Client: A phenylalanine in a loop marks this site on a bacterial helix-hairpin-helix protein.

The target is: MTESNAAQTGEGFPKTGAPALRALLGAGYTELSQLTSVSEKELAKLHGMGPKALRILREALAERGLTFAEK

The starting nanobody, numbered sequentially rather than by antibody convention, is: QVQLVESGGGLVQAGGSLKVSCAASGRTSNIDIRAWFRQAPGKEREFVSGITWNGSEFYADSVKGRFTISRDNTKNTVSLQMDSLKPEDTAVYYCAAAMEEYDPYTPTKLRMYWGQGTQVTVSS

Modelled complex:
């Protein structure tokens, strides 16, 4: 069973804990790559998005050559 | 795989109530969150409500106090009771599940699965 192209991009979120997942979904984010359109500073304002969750997301993006948006 | 099927949509007058339901079948043991999103014509899909595996409920500000999410684990069904409906609530309502996916080389990840949607129309 192969999923070409999809297996290298468009992945779901790493496990960040329930509060951060609720924050991501509540803000309308459903895939990891969508976070390149929001700054880490803006994401940090979401209730439930703590420093540990932000580090997990940042590392997940970096593993794929991606980053949060600037600002 | 999980299959999600919405039901219960329809036409209702402003101020009225409607309940939409989402039955899950297939592989359901890995679901961390069940949620509702909606999409009005010409707009982006937006979050409405969610419920975690342990029962914590959360809502978009625009629906707090009017909508109630609930879960029946014996039927694998999640429902959204919508009261005090407004014309701006008109949309296709999609249920979704955030499911754990395992990979032997990376930490477990969450992926969203979606139903086909049910239309809710609120007339003034």
């Amino acid at each position: 069973m192969t999923e070409s192209n999809a297996a290298q991009t468009g992945e779901g979120f790493p496990k960040t804990g329930a509060p951060a997942l609720r924050a991501l979904l509540g803000a309308g984010y459903t895939e990891l790559s969508q976070l390149t359109s929001v700054s880490e500073k803006e994401l940090a304002k979401l209730h439930g998005m703590g420093p540990k969750a932000l580090r997990i997301l940042r590392e997940a993006l970096a593993e794929r050559g991606l980053t949060f948006a600037e600002k | 795989q999980v299959q999600l099927v919405e039901s219960g949509g329809g036409l209702v007058q402003a101020g009225g109530s409607l309940k939409v339901s989402c039955a899950a079948s297939g592989r359901t043991s890995n679901i961390d969150i069940r949620a509702w999103f909606r999409q009005a014509p010409g707009k982006e899909r937006e979050f409405v409500s969610g419920i975690t595996w342990n029962g914590s409920e959360f809502y978009a500000d625009s629906v707090k106090g009017r909508f109630t999410i609930s879960r029946d684990n014996t039927k694998n069904t999640v429902s959204l009771q919508m009261d005090s409906l407004k014309p701006e609530d008109t949309a296709v309502y999609y249920c979704a599940a955030a499911m754990e996916e395992y990979d032997p080389y990376t930490p477990t990840k969450l992926r969203m699965y979606w139903g086909q949607g049910t239309q809710v129309t609120v007339s003034s």

Consultant: All structures and binding effects here are computed, not measured. The binder's CDR3 pairs backbones with target Phe13, while CDR1, CDR2 and framework side chains cover target Leu21, Arg22, Leu25 and Thr30. Each mutant edits the binder and is compared with the template, the best design so far.

Client: What happens with p.Phe58Gln plus p.Arg111Tyr?

Consultant: Predicted affinity falls sharply. In the template, CDR2's Phe58 rests against target Arg22, and CDR3's Arg111 grazes target Gly10, Glu11 and Gly12. The mutant cannot be placed reliably, and this pair alone cannot tell us which edit is responsible.

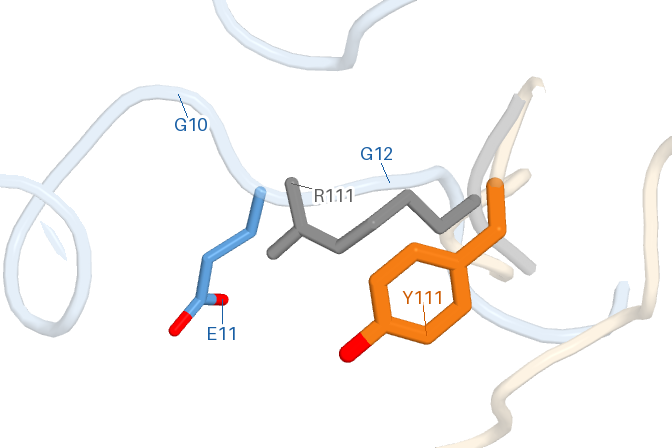
Edit p.Arg111Tyr is overlaid on the template pose, with the old side chain gray, the new one orange, and target Gly10, Glu11 and Gly12 blue. The close-ups each come from a single predicted structure, whose polar contacts are dashed; the text goes by what most predictions agree on, which may be fewer bonds.

Client: And p.Thr108Glu, in CDR3?

Consultant: It underperforms in silico. Like threonine, glutamate contacts target Lys15, and it adds a backbone hydrogen bond there as the pose shifts. An acid beside lysine looks attractive, so the contacts leave the loss unexplained.

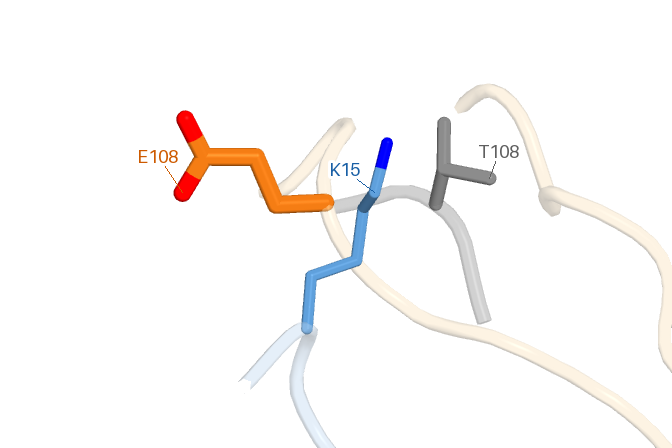
Edit p.Thr108Glu is shown with target Lys15.

Client: How about p.Glu57Thr with p.Met112Val?

Consultant: Predicted affinity rises, making this the template. In CDR2, Thr57 brushes target Arg22, where glutamate has no stable contact. In CDR3, Val112 keeps methionine's contact with target Thr30 but loses target Leu25. The pose shifts, bringing binder Ile33 against target Arg22 and binder Phe37 against target Gly28. Smaller side chains may improve the seating, but neither edit earns separate credit.

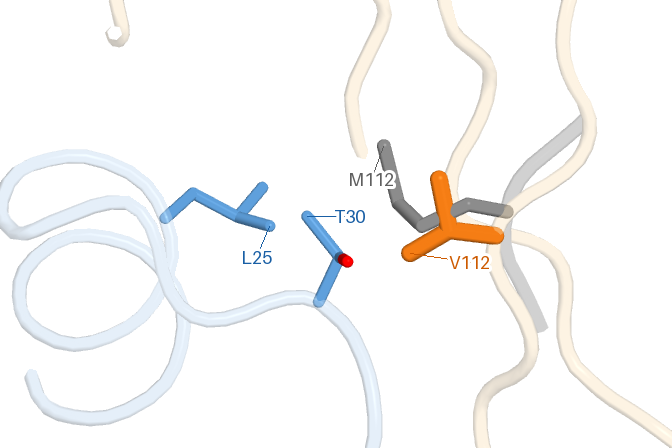
Edit p.Met112Val appears with target Leu25 and Thr30.

Client: What does p.Phe58Gln do alone?

Consultant: It is expected to reduce affinity greatly. No dependable pose emerges once a flexible amide replaces the ring against target Arg22. Arginine's long chain and flat charged tip probably favor an aromatic partner.

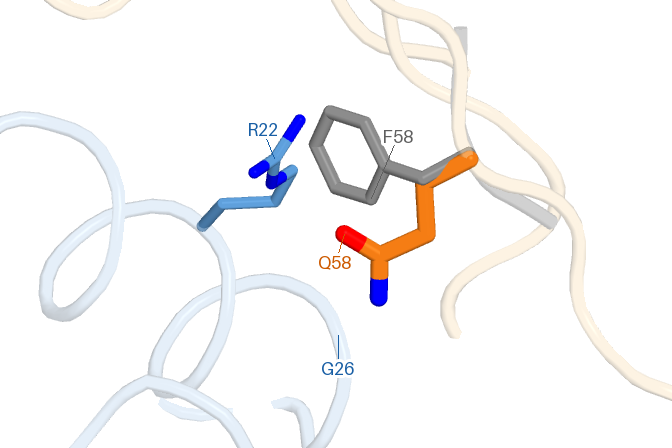
Target Arg22 and Gly26 accompany p.Phe58Gln.

Client: And p.Trp53Ser, in CDR2?

Consultant: This mutant outperforms in silico and becomes the template. Neither the bulky tryptophan nor the small, polar serine touches the target consistently, so contacts do not explain the gain.

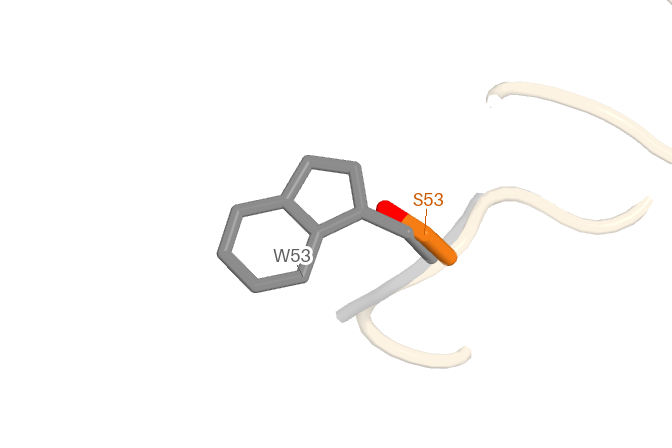
Edit p.Trp53Ser has no target residue near enough to draw.

Client: What about p.Val112Phe?

Consultant: Predicted affinity falls steeply. Valine meets only target Thr30, whereas phenylalanine also reaches target Phe13 and Leu25. Binder Phe58 gains target Leu25, but binder Ile33 loses target Arg22. The ring may wedge the surfaces into a poorer fit despite the added contacts.

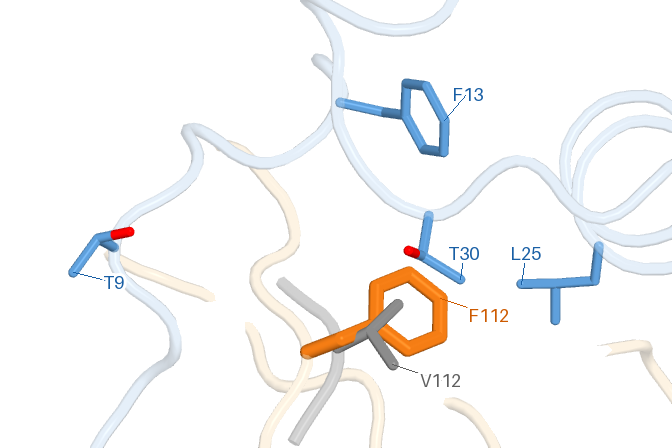
Edit p.Val112Phe is drawn with target Phe13, Leu25 and Thr30.

Client: How does p.Tyr113Asp fare?

Consultant: It underperforms in silico. This CDR3 tyrosine leans on target Gln8, while the short, charged aspartate finds no lasting partner. The pose moves, separating binder Thr108 from target Lys15 and breaking binder Arg111's hydrogen bond to target Gly10. The ring may help position the loop.

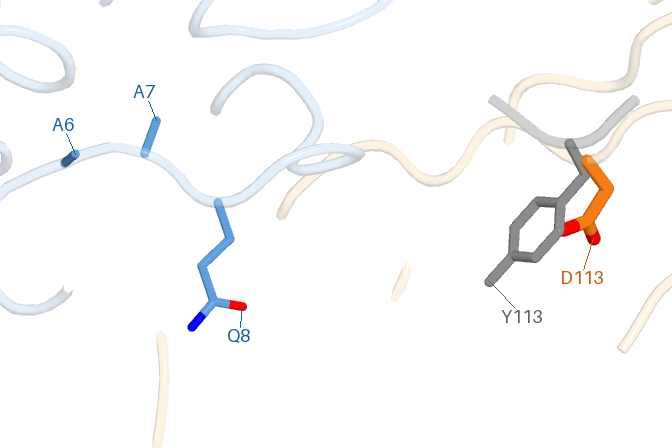
Edit p.Tyr113Asp appears with target Ala6, Ala7 and Gln8.

Client: And p.Arg111Tyr by itself?

Consultant: A large fall in predicted affinity follows. Arginine hydrogen-bonds to the backbone of target Gly10, whereas tyrosine yields no credible complex. A rigid ring may fit poorly along this target loop.

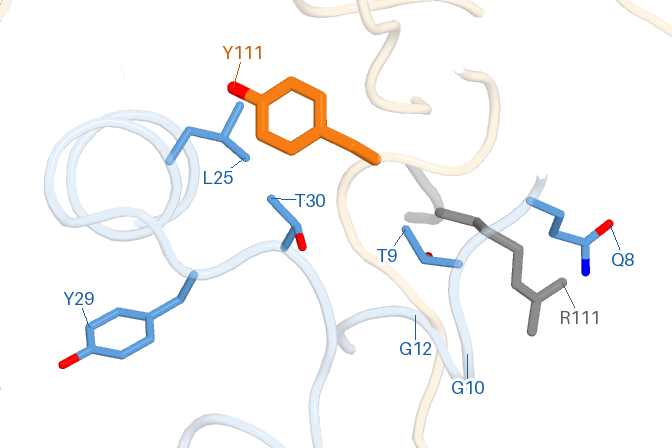
Edit p.Arg111Tyr is overlaid on the template pose, with target residues including Gln8, Gly10 and Gly12.

Client: What comes of p.Leu110Thr, in CDR3?

Consultant: It is expected to enhance affinity, and the template takes it on. Threonine preserves leucine's backbone hydrogen bond with target Phe13 and its contact with target Leu21. Binder Asp32 now reaches that leucine too, perhaps because the smaller side chain lets CDR1 approach.

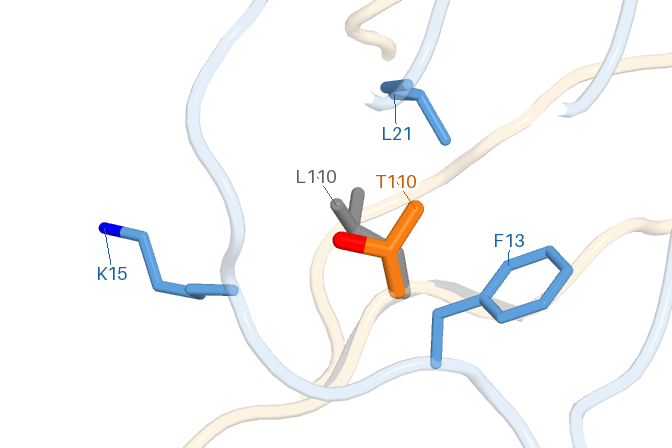
Target Phe13, Lys15 and Leu21 are shown with p.Leu110Thr.

Client: And its neighbor, p.Lys109Leu?

Consultant: Predicted affinity holds about level, so the template stays. Lysine forms a salt bridge with target Glu11 but lies near the target's positive Arg64. Leucine keeps the contact with target Phe13 and adds target Gly12. Losing both an attraction and a repulsion may even out.

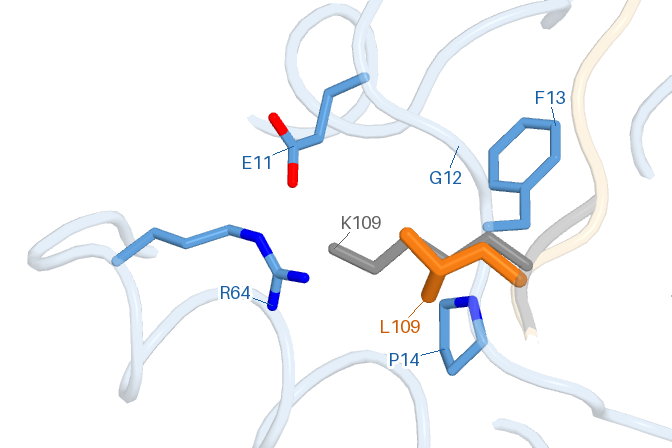
Edit p.Lys109Leu appears with target Glu11, Gly12, Phe13 and Arg64.

Client: What about p.Thr108Gln together with p.Arg111Tyr?

Consultant: The pair underperforms badly in silico. The template's Thr108 touches target Lys15, and its Arg111 engages target Gln8 and Gly10, but the mutant has no trustworthy placement. Tyr111 could suffice for the loss, given its earlier result, leaving glutamine's effect unknown.

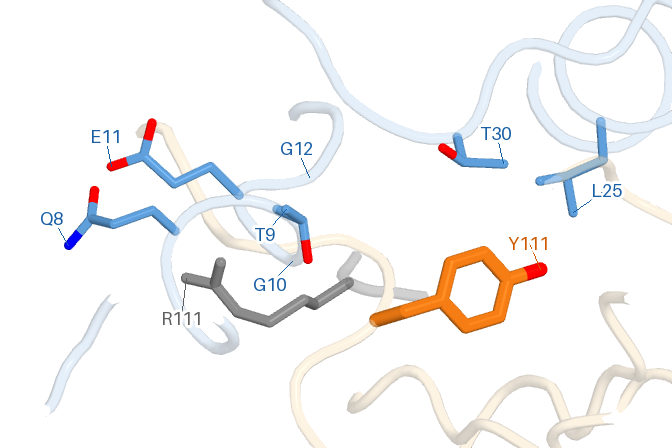
Edit p.Arg111Tyr is drawn with target Gln8 through Gly12.

Client: How about p.Ile33Asp with p.Thr110Asn?

Consultant: They are expected to reduce affinity severely. CDR1's Ile33 covers target Leu21, Arg22 and Leu25, and binder Thr110 meets target Phe13 and Leu21. The mutant finds no convincing pose. Putting a charge on that largely hydrophobic patch is plausibly costly, although neither edit is isolated.

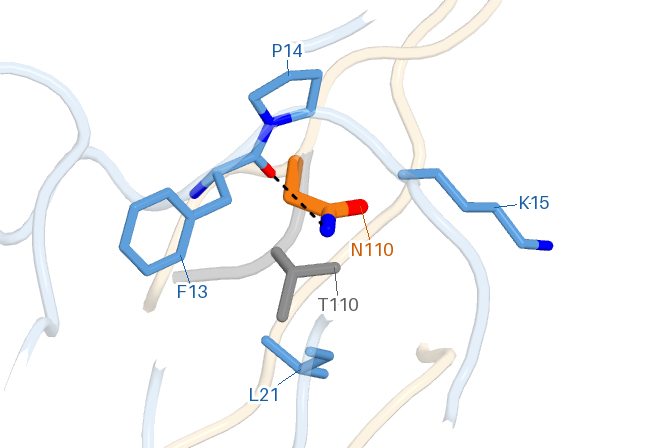
Edit p.Thr110Asn is shown with target Phe13, Pro14, Lys15 and Leu21.

Client: What does p.Lys109Trp do?

Consultant: It roughly ties in silico and is not kept. Tryptophan gives up the salt bridge and spreads across target Glu11 through Pro14, Leu32 and Arg64. Binder Arg111 leaves target Gln8 and switches its hydrogen bond from target Gly10 to Glu11. The gains and losses seem to balance.

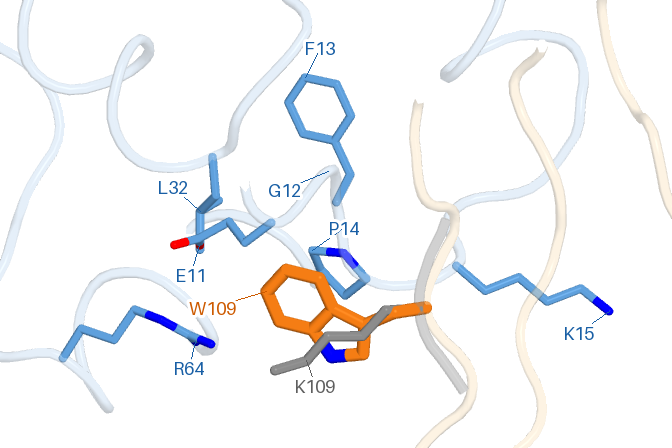
Target Glu11 through Lys15, Leu32 and Arg64 accompany p.Lys109Trp.

Client: And p.Thr57His plus p.Tyr113Phe?

Consultant: Predicted affinity is essentially unchanged, and the template stands. Histidine, like threonine, only skims target Arg22. Phenylalanine loses tyrosine's contacts with target Ala6 and Gln8, and binder Arg111 also leaves the latter. Those contacts appear dispensable, unless the edits offset each other.

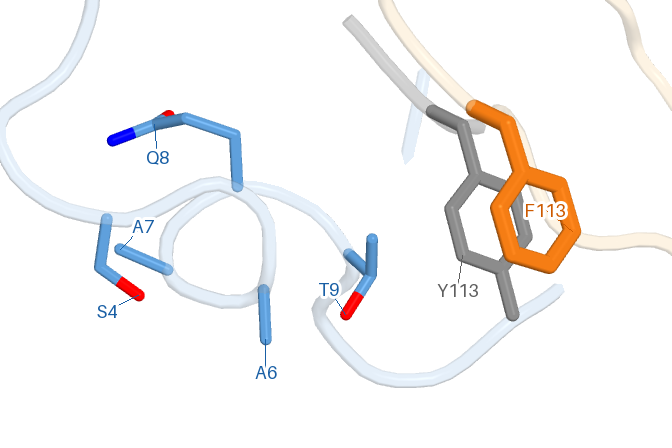
Edit p.Tyr113Phe appears with target Ala6, Ala7 and Gln8.

Client: How does p.Arg111Asn fare?

Consultant: It performs about equally in silico, so arginine stays. Asparagine still touches target Gln8 and hydrogen-bonds to the target backbone at Gly12 instead of Gly10. Donating a hydrogen bond may matter more here than carrying a charge.

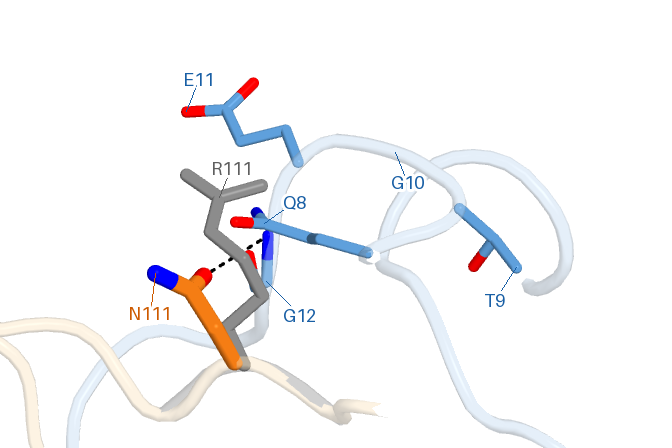
Edit p.Arg111Asn is shown with target Gln8 through Gly12.

Client: What about p.Thr57Gly?

Consultant: No real change in affinity is expected, and the template keeps threonine. Both residues make only glancing contact with target Arg22, suggesting that this side chain contributes little.

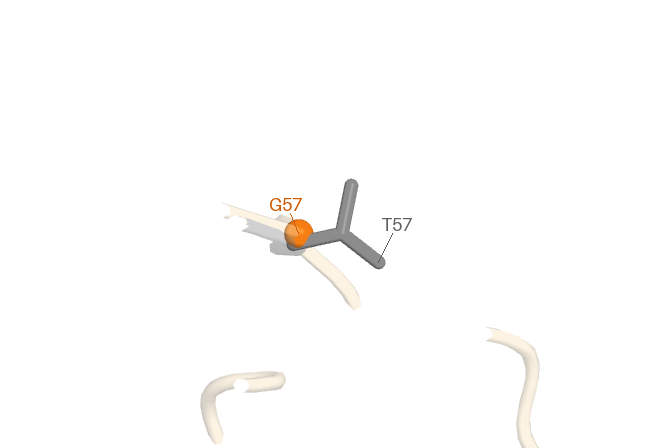
Edit p.Thr57Gly appears without any target residue close enough to draw.

Client: And p.Arg111Phe?

Consultant: Predicted affinity falls a long way. Arginine engages target Gln8 and Gly10, but the mutant cannot be positioned with confidence. Phenylalanine's side chain cannot donate a hydrogen bond. Tyrosine's can, yet also fares poorly, so ring shape is the likelier shared problem.

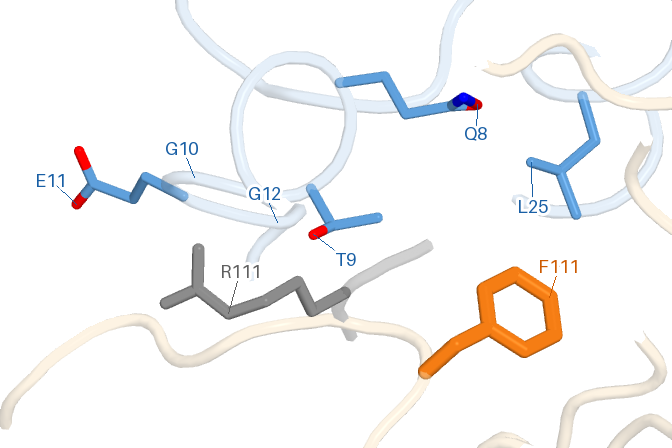
Target Gln8 through Gly12 and Leu25 are drawn with p.Arg111Phe.

Client: What happens with p.Lys109His and p.Thr110Leu?

Consultant: This mutant underperforms by a wide margin in silico. Histidine loses the salt bridge to target Glu11 and merely grazes target Gly12, Phe13 and Pro14. Leucine retains target Phe13 and Leu21, but binder Asp32 loses the latter, and binder Arg111 and Tyr113 lose target Gln8. Undoing the favorable Thr110 probably contributes, while histidine's share is unresolved.

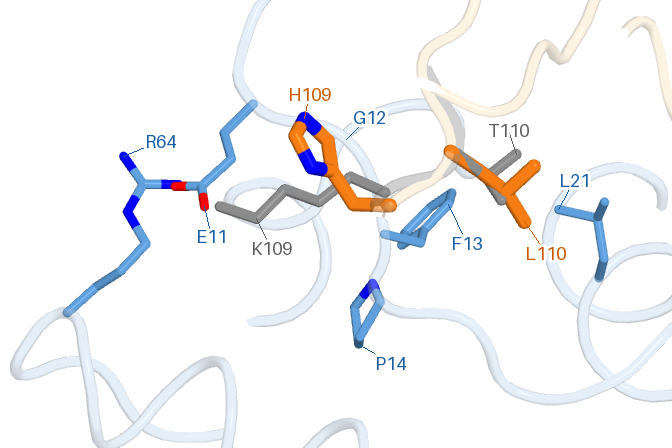
Edits p.Lys109His and p.Thr110Leu appear with target Glu11 through Pro14, Leu21 and Arg64.

Client: Which design is best overall?

Consultant: The template carrying p.Trp53Ser, p.Glu57Thr, p.Leu110Thr and p.Met112Val far outperforms the start in silico, with a confidently modeled interface.

Its sequence is: QVQLVESGGGLVQAGGSLKVSCAASGRTSNIDIRAWFRQAPGKEREFVSGITSNGSTFYADSVKGRFTISRDNTKNTVSLQMDSLKPEDTAVYYCAAAMEEYDPYTPTKTRVYWGQGTQVTVSS

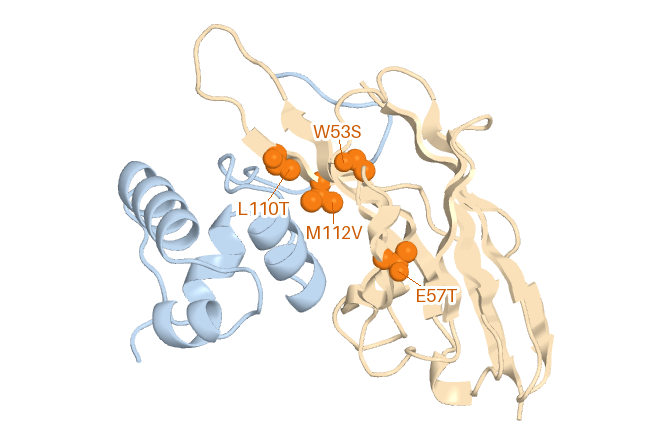
The final complex shows the target in pale blue, the binder in pale orange, and side chains differing from the start as orange spheres.

Client: What does this target want from a binder?

Consultant: The predictions favor hydrophobic cover for the target helix around Leu21 and Leu25, supplied by binder Ile33 and Phe47, with the aromatic binder Phe58 against target Arg22. Binder Phe37 and Trp114 meet target Thr30, and binder Glu100 forms a salt bridge with target Lys15, though no mutant probes these.

In CDR3, they favor threonine at 108, a compact threonine at 110 pairing backbones with target Phe13, arginine or asparagine at 111 to bond to the target backbone, a small valine at 112, and a ring at 113. Binder position 109 accepts lysine, leucine or tryptophan, 57 is tolerant, and 53 prefers serine to tryptophan for unclear reasons.

They disfavor rings at binder 111, phenylalanine at 112, glutamine at 58, and acids at 108, 113 and possibly 33. Fit appears to matter more than extra contact.